Side-chain mutations in a minibinder against an Arenimonas UPF0102 protein

Target, taken from the UPF0102 protein GCM10010960_09650 of Arenimonas: MAEDAALAFLTARGLTLLERNARFSVGELDLILLHGDTLVFAEVRQRKSEAFGGAAQSIDARKRRKCALAAQCWLKRNPRFADASCRFDAVLLTGTEDDWRIEWIQGAFVFEDVF

Starting minibinder, 94 residues: SKEKEKKRMEKKMRRKLKELTKKELKELLKEAEKVDKALKKKDFAEAVKIIDKVEDELSDKVIFLLYLIVFMELMFGASTIGIVREAAKRNGLN

The predicted pose of the binder on its target:
Amino acid sequence: MAEDAALAFLTARGLTLLERNARFSVGELDLILLHGDTLVFAEVRQRKSEAFGGAAQSIDARKRRKCALAAQCWLKRNPRFADASCRFDAVLLTGTEDDWRIEWIQGAFVFEDVF
Amino acid sequence: SKEKEKKRMEKKMRRKLKELTKKELKELLKEAEKVDKALKKKDFAEAVKIIDKVEDELSDKVIFLLYLIVFMELMFGASTIGIVREAAKRNGLN
């Protein structure tokens, strides 16, 4: 449900969904989208409150490593994107299914930030 | 080029290995051998599982290098256990 809200939020802002819930032996990817010519791997995170852990509650190092490995697996499966610019976004949701507040952090990290 | 990027990452791995204490290098070698064994079978899930089991017990430098070994295999098809073994040998570990 939080993921559905995140997807709706992103598509309303012009992103096109390619795949959701891609699972690999090394990790998983929540949403895979195009923003113009840029390939976006969006991680959906639900938080208890914005005040506690706003910007500081992005994706931790362990999760970033697994996301990067999973993204590499996805790219191997989808070679038409081999030369695409890539970024990893975070979509942070606070609240409940009836009243989500959404913060979109574009470019929370890139492959080069991980390794 | 892909080959140039592989070489750059191998150099980074060698630099990071020099930052390890002898104890850390011994711990890395032990786990890296297990990870490499899984990677030789193309069992990336097992490789990550091995790292997960020790992530809270080993230094972040060692954990980074274990993930880098997996990444090198995944991205380049490149085995890097030889780099770790070379470093261990230079430090009196066999």

The target site combines nonpolar residues, including Val26, Leu69 and Phe115, with the positively charged Arg62, Arg65 and Lys66. The binder meets it mainly through its third and fourth helices. All structures and changes in binding described here are predictions, not measurements. Each trial makes one mutation in the running best, which at first is the starting design.

Q: Imagine a binder that differs from the running best only by M75E, in helix 4. How would its affinity compare?

A: Predicted affinity is roughly unchanged, so the starting design stays. Met75 rests against the target's Gln72, whereas glutamate only grazes Gln72 and Lys76. The new negative charge forms no salt bridge with that lysine, so a nearby opposite charge does not guarantee a gain.

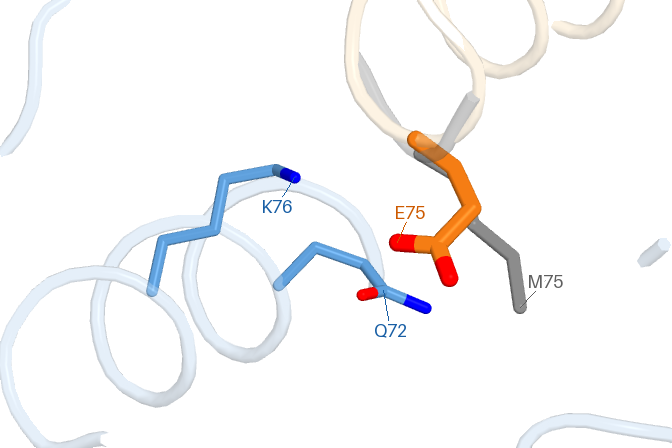
M75E beside target Gln72 and Lys76, with the old side chain gray, the new one orange and target residues blue. The close-ups each come from a single predicted structure, whose polar contacts are dashed; a bond that most other predictions lack is treated as absent in the text.

Q: Is F64A, in helix 4, positive, negative or null for affinity?

A: Positive, by prediction, and it is carried forward. Phe64 lies against the target's Phe115, while alanine scarcely reaches Phe115 or Arg65. In helix 1 of the binder, Met9 and Lys12 let go of Phe115, and Lys12 and Lys16 now hydrogen-bond to the target backbone at Glu112 and Phe115, respectively. Binder Phe71 also gains contact with target Phe111. Removing the ring may let the surfaces settle together more comfortably.

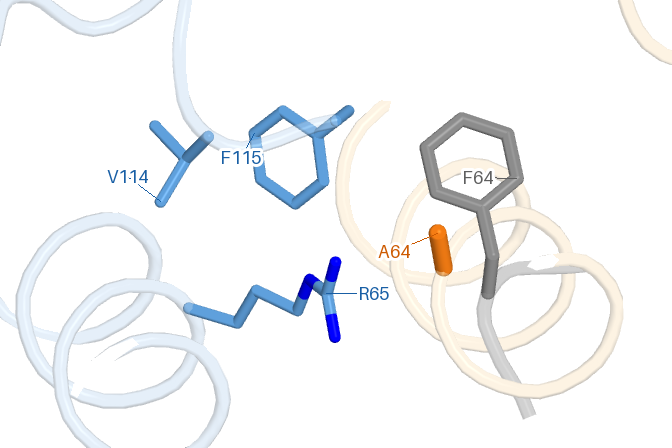
F64A with target Arg65, Val114 and Phe115.

Q: F71I, further along helix 4: good idea or bad idea for binding?

A: Good idea; modelled affinity rises, and Ile71 joins the running best. Isoleucine keeps the ring's contacts with target Leu69, Phe111 and Phe115 and adds Gln72. Binder Met75 now reaches Phe111, and Asp52 replaces Asp56 in a salt bridge to target Arg62. A smaller hydrophobic side chain seems to fit this nonpolar patch better.

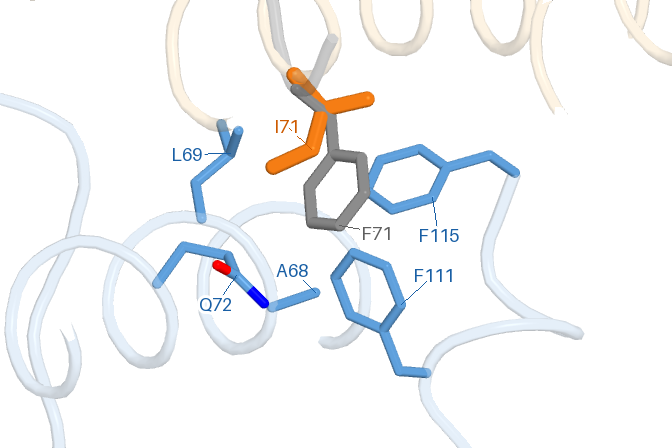
F71I with target Ala68, Leu69, Gln72, Phe111 and Phe115.

Q: Which bin does V48M, in helix 3, belong in: stronger binder, weaker binder or no change?

A: Stronger binder, as computed, and Met48 is kept. Valine touches only the target's Val26, but the longer, flexible methionine also reaches Lys66 and Leu69, probably burying more nonpolar surface. The salt bridge to target Arg62 passes back from binder Asp52 to Asp56.

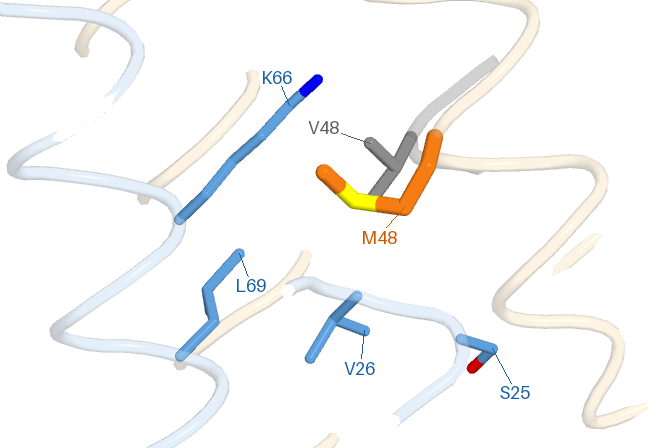
V48M with target Ser25, Val26, Lys66 and Leu69.

Q: Suppose the running best now takes M75A. How does its affinity compare?

A: Predicted affinity is lower, so Met75 stays. Alanine still touches target Gln72 but cannot reach Phe111, and that lost hydrophobic contact is the likely cost. Met75 has no such contact in the starting design, which may explain why glutamate is tolerated there.

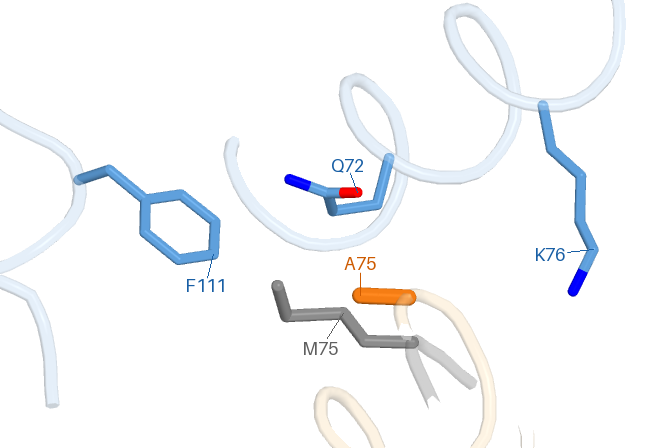
M75A with target Gln72, Lys76 and Phe111.

Q: How does A78E, in the loop after helix 4, rate for affinity: positive, negative or null?

A: Null is the prediction, and Ala78 remains. Neither side chain makes lasting contact with the target, so the added charge appears to have no partner there.

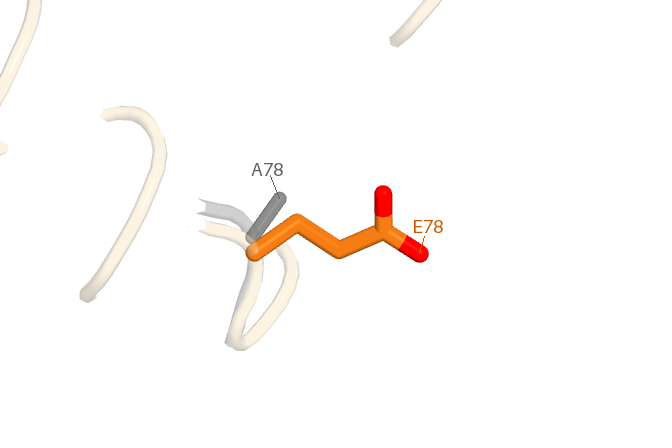
A78E, with no target residue close enough to be drawn.

Q: Is L68F, in helix 4, a good or a bad idea for binding?

A: Neither, really. Computed binding holds steady, and Leu68 stays. Both residues lean on the target's Phe115, and pairing two aromatic rings brings no evident advantage.

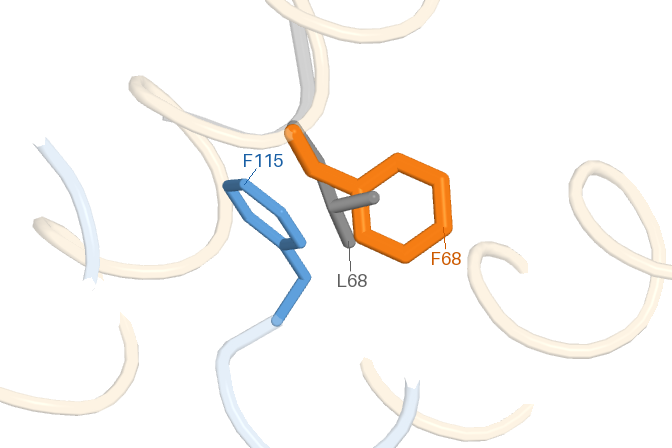
L68F with target Phe115.

Q: Where does L68I fall: stronger binder, weaker binder or no change?

A: No change is predicted, so leucine is retained. Isoleucine meets target Phe115 just as leucine and phenylalanine do, which suggests that this position accepts hydrophobic side chains of several shapes.

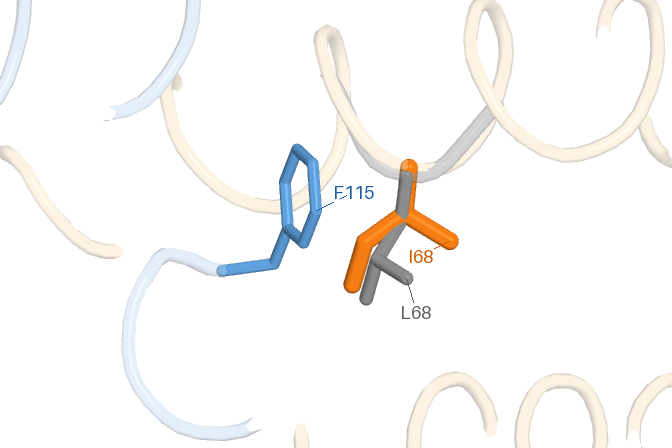
L68I with target Phe115.

Q: Picture the running best with E55H, in helix 3. How would its affinity compare?

A: Comparable affinity is expected, and Glu55 stays. Glutamate both lies along the target's Arg62 and forms a salt bridge with it, while histidine keeps only the packing. Binder Asp52 takes over from Asp56 in pairing with Arg62, so the arginine still has an acidic partner, which may cushion the loss.

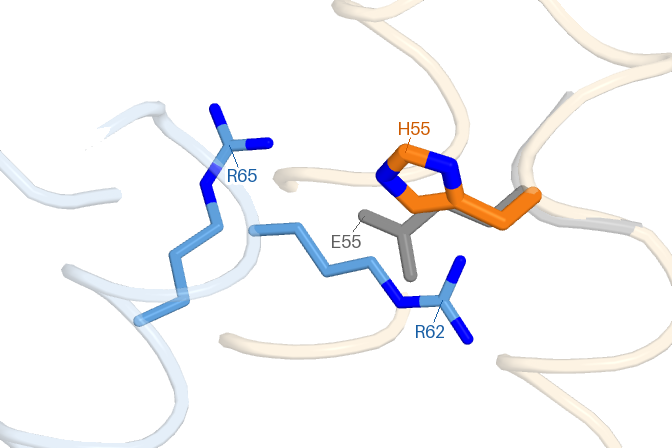
E55H with target Arg62 and Arg65.

Q: Would you rate K12M, in helix 1, as positive, negative or null for affinity?

A: Null, according to the prediction, and the mutation is set aside. Lys12 donates a hydrogen bond to the backbone of target Glu112, whereas methionine has no consistent contact. That bond apparently contributes little, perhaps because water can replace it.

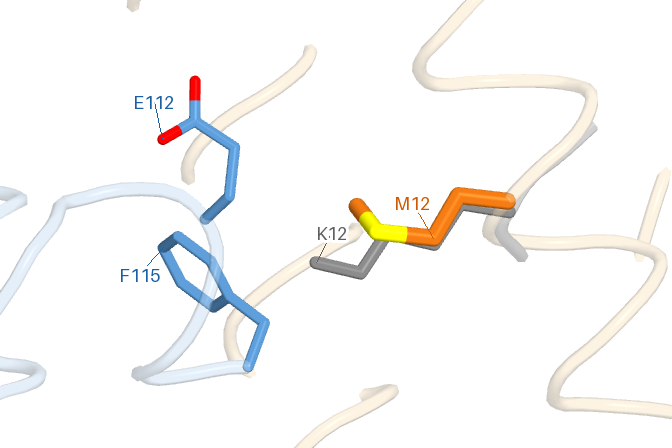
K12M with target Glu112 and Phe115.

Q: M48Y, back in helix 3: good idea or bad idea?

A: Bad idea; predicted binding drops sharply, and Met48 stays. Tyrosine touches target Ser25 and Val26 but gives up Lys66 and Leu69. The disturbance spreads: binder Phe44 loses target Val26, and binder Val70 and Leu74 both lose target Leu69. The rigid ring probably cannot follow methionine's path and holds the neighbouring surfaces apart.

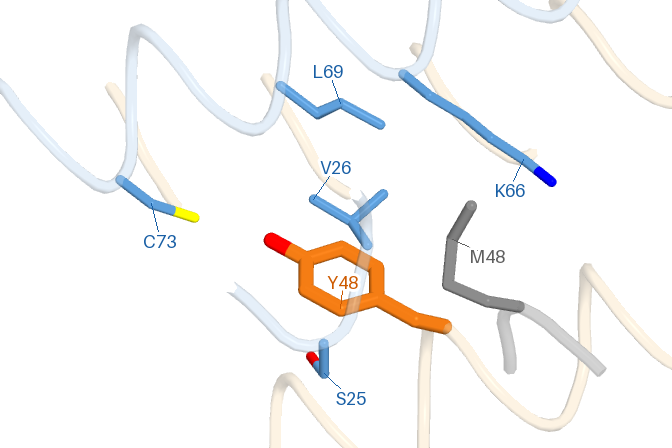
M48Y with target Ser25, Val26, Lys66, Leu69 and Cys73.

Q: Does I71V, in helix 4, sort as a stronger binder, a weaker binder or no change?

A: No change in computed affinity, so Ile71 remains. Valine drops the contact with target Gln72 but keeps Leu69, Phe111 and Phe115. Isoleucine's advantage over phenylalanine therefore seems to come from its compact shape more than from touching Gln72.

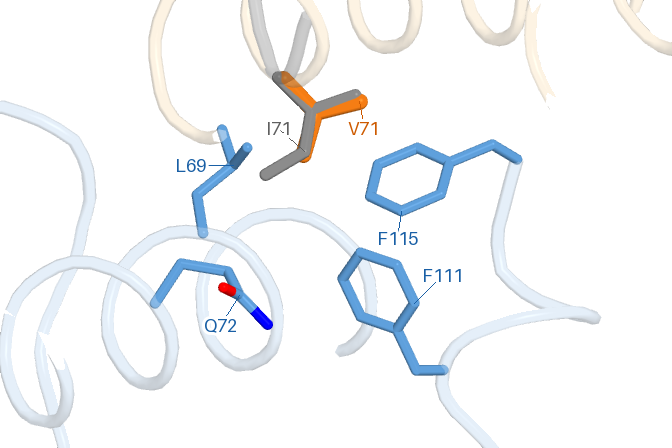
I71V with target Leu69, Gln72, Phe111 and Phe115.

Q: If the only difference from the running best is F44P, in helix 3, how does affinity compare?

A: Modelled affinity is lower, and Phe44 is kept. Its ring sits against the target's Val26, while proline only brushes Ser25 and Val26. Proline also restricts the backbone and lacks an amide hydrogen, so it may disturb the helix as well as thin the contact.

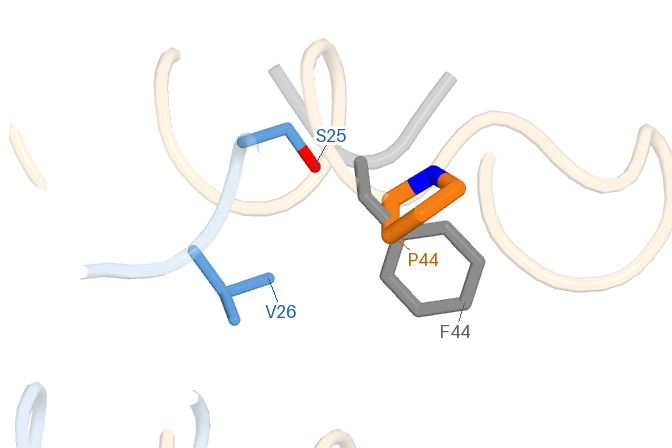
F44P with target Ser25 and Val26.

Q: Positive, negative or null: how does D52Y, in helix 3, rate?

A: Strongly negative for predicted affinity, so Asp52 stays. Tyrosine still touches the target's Lys66 but cannot form aspartate's salt bridge with it. Binder Met48 also loses Lys66, and binder Glu55 loses its salt bridge to target Arg62. Lost charge pairing and added bulk may both contribute, and this trial cannot separate them.

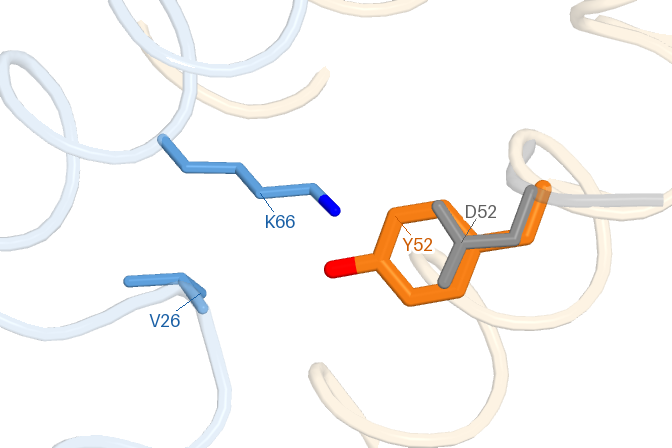
D52Y with target Val26 and Lys66.

Q: Is E55Q, about a turn further along, a good or a bad idea for binding?

A: Neither; binding is predicted to hold steady, and Glu55 remains. Like histidine, glutamine stays against target Arg62 without a salt bridge. Together, the two variants suggest that the charge at position 55 is dispensable.

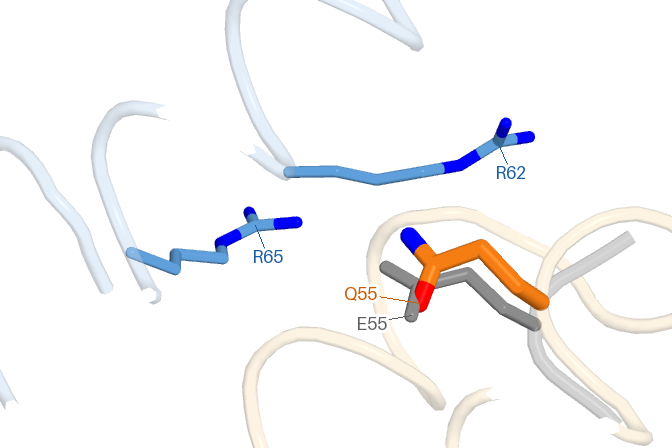
E55Q with target Arg62 and Arg65.

Q: Which bin takes M48A: stronger binder, weaker binder or no change?

A: A much weaker binder is predicted, and Met48 is retained. Alanine reaches only target Val26, losing Lys66 and Leu69, and binder Phe44 comes away from Val26. With valine and tyrosine also ranking below methionine, this position appears to need both length and flexibility.

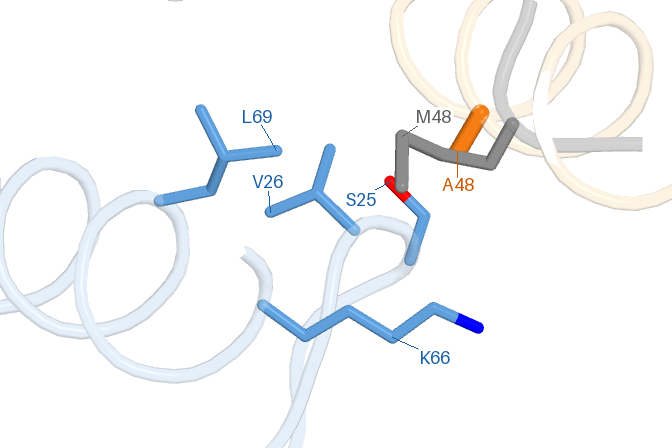
M48A with target Ser25, Val26, Lys66 and Leu69.

Q: Imagine the running best with F44Y. How would its affinity compare?

A: Computed affinity is roughly unchanged, and Phe44 stays. Tyrosine trades firm packing against target Val26 for light contact with Ser25 and Val26. Proline does the same yet fares worse, so contacts alone do not explain the difference; proline's effect on the backbone may.

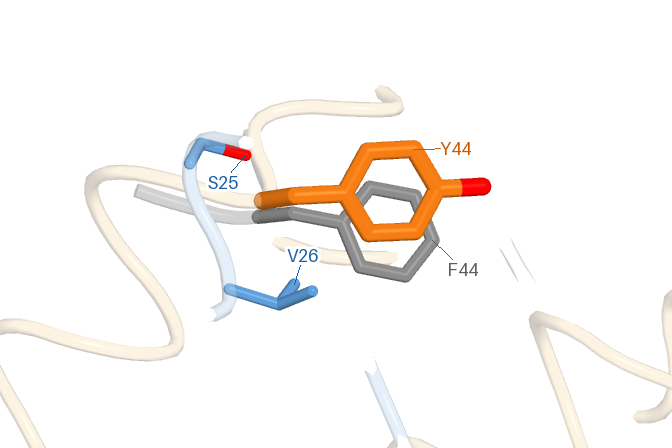
F44Y with target Ser25 and Val26.

The best design overall carries V48M, F64A and F71I, and its predicted binding is far better than that of the start.

Its sequence: SKEKEKKRMEKKMRRKLKELTKKELKELLKEAEKVDKALKKKDFAEAMKIIDKVEDELSDKVIALLYLIVIMELMFGASTIGIVREAAKRNGLN

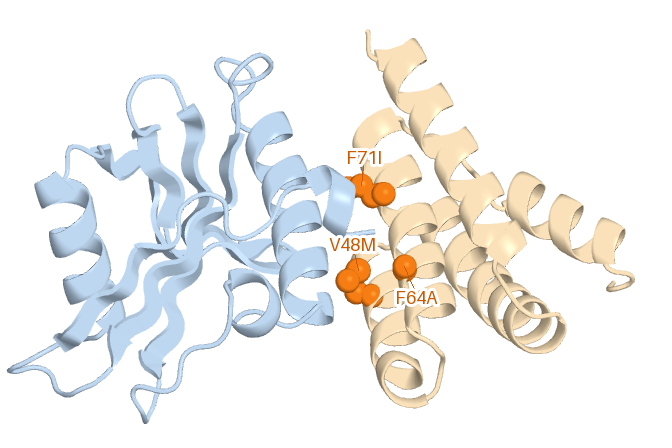
The final complex, with the target pale blue, the binder pale orange and the side chains that differ from the start as orange spheres.

Against this target, the predictions favor a closely fitted hydrophobic centre. At binder position 48 they prefer a long, flexible methionine spanning target Val26, Lys66 and Leu69. Position 71 suits a compact isoleucine or valine against target Leu69, Phe111 and Phe115, supported by a methionine at 75 that reaches Phe111. Position 64 does better with alanine than phenylalanine, and position 44 accepts phenylalanine or tyrosine. Binder Tyr67, Val70 and Leu74 also surround target Leu69, though no trial tests them.

Beside this centre, acidic binder residues face the target's positive charges. The predictions favor keeping Asp52 opposite target Lys66, while the salt bridges from Asp56 and Asp60 go untested. Binder positions 12, 55, 68 and 78 tolerate the replacements tried. The changes they argue against are tyrosine or alanine at 48 and tyrosine at 52, followed by proline at 44 and alanine at 75.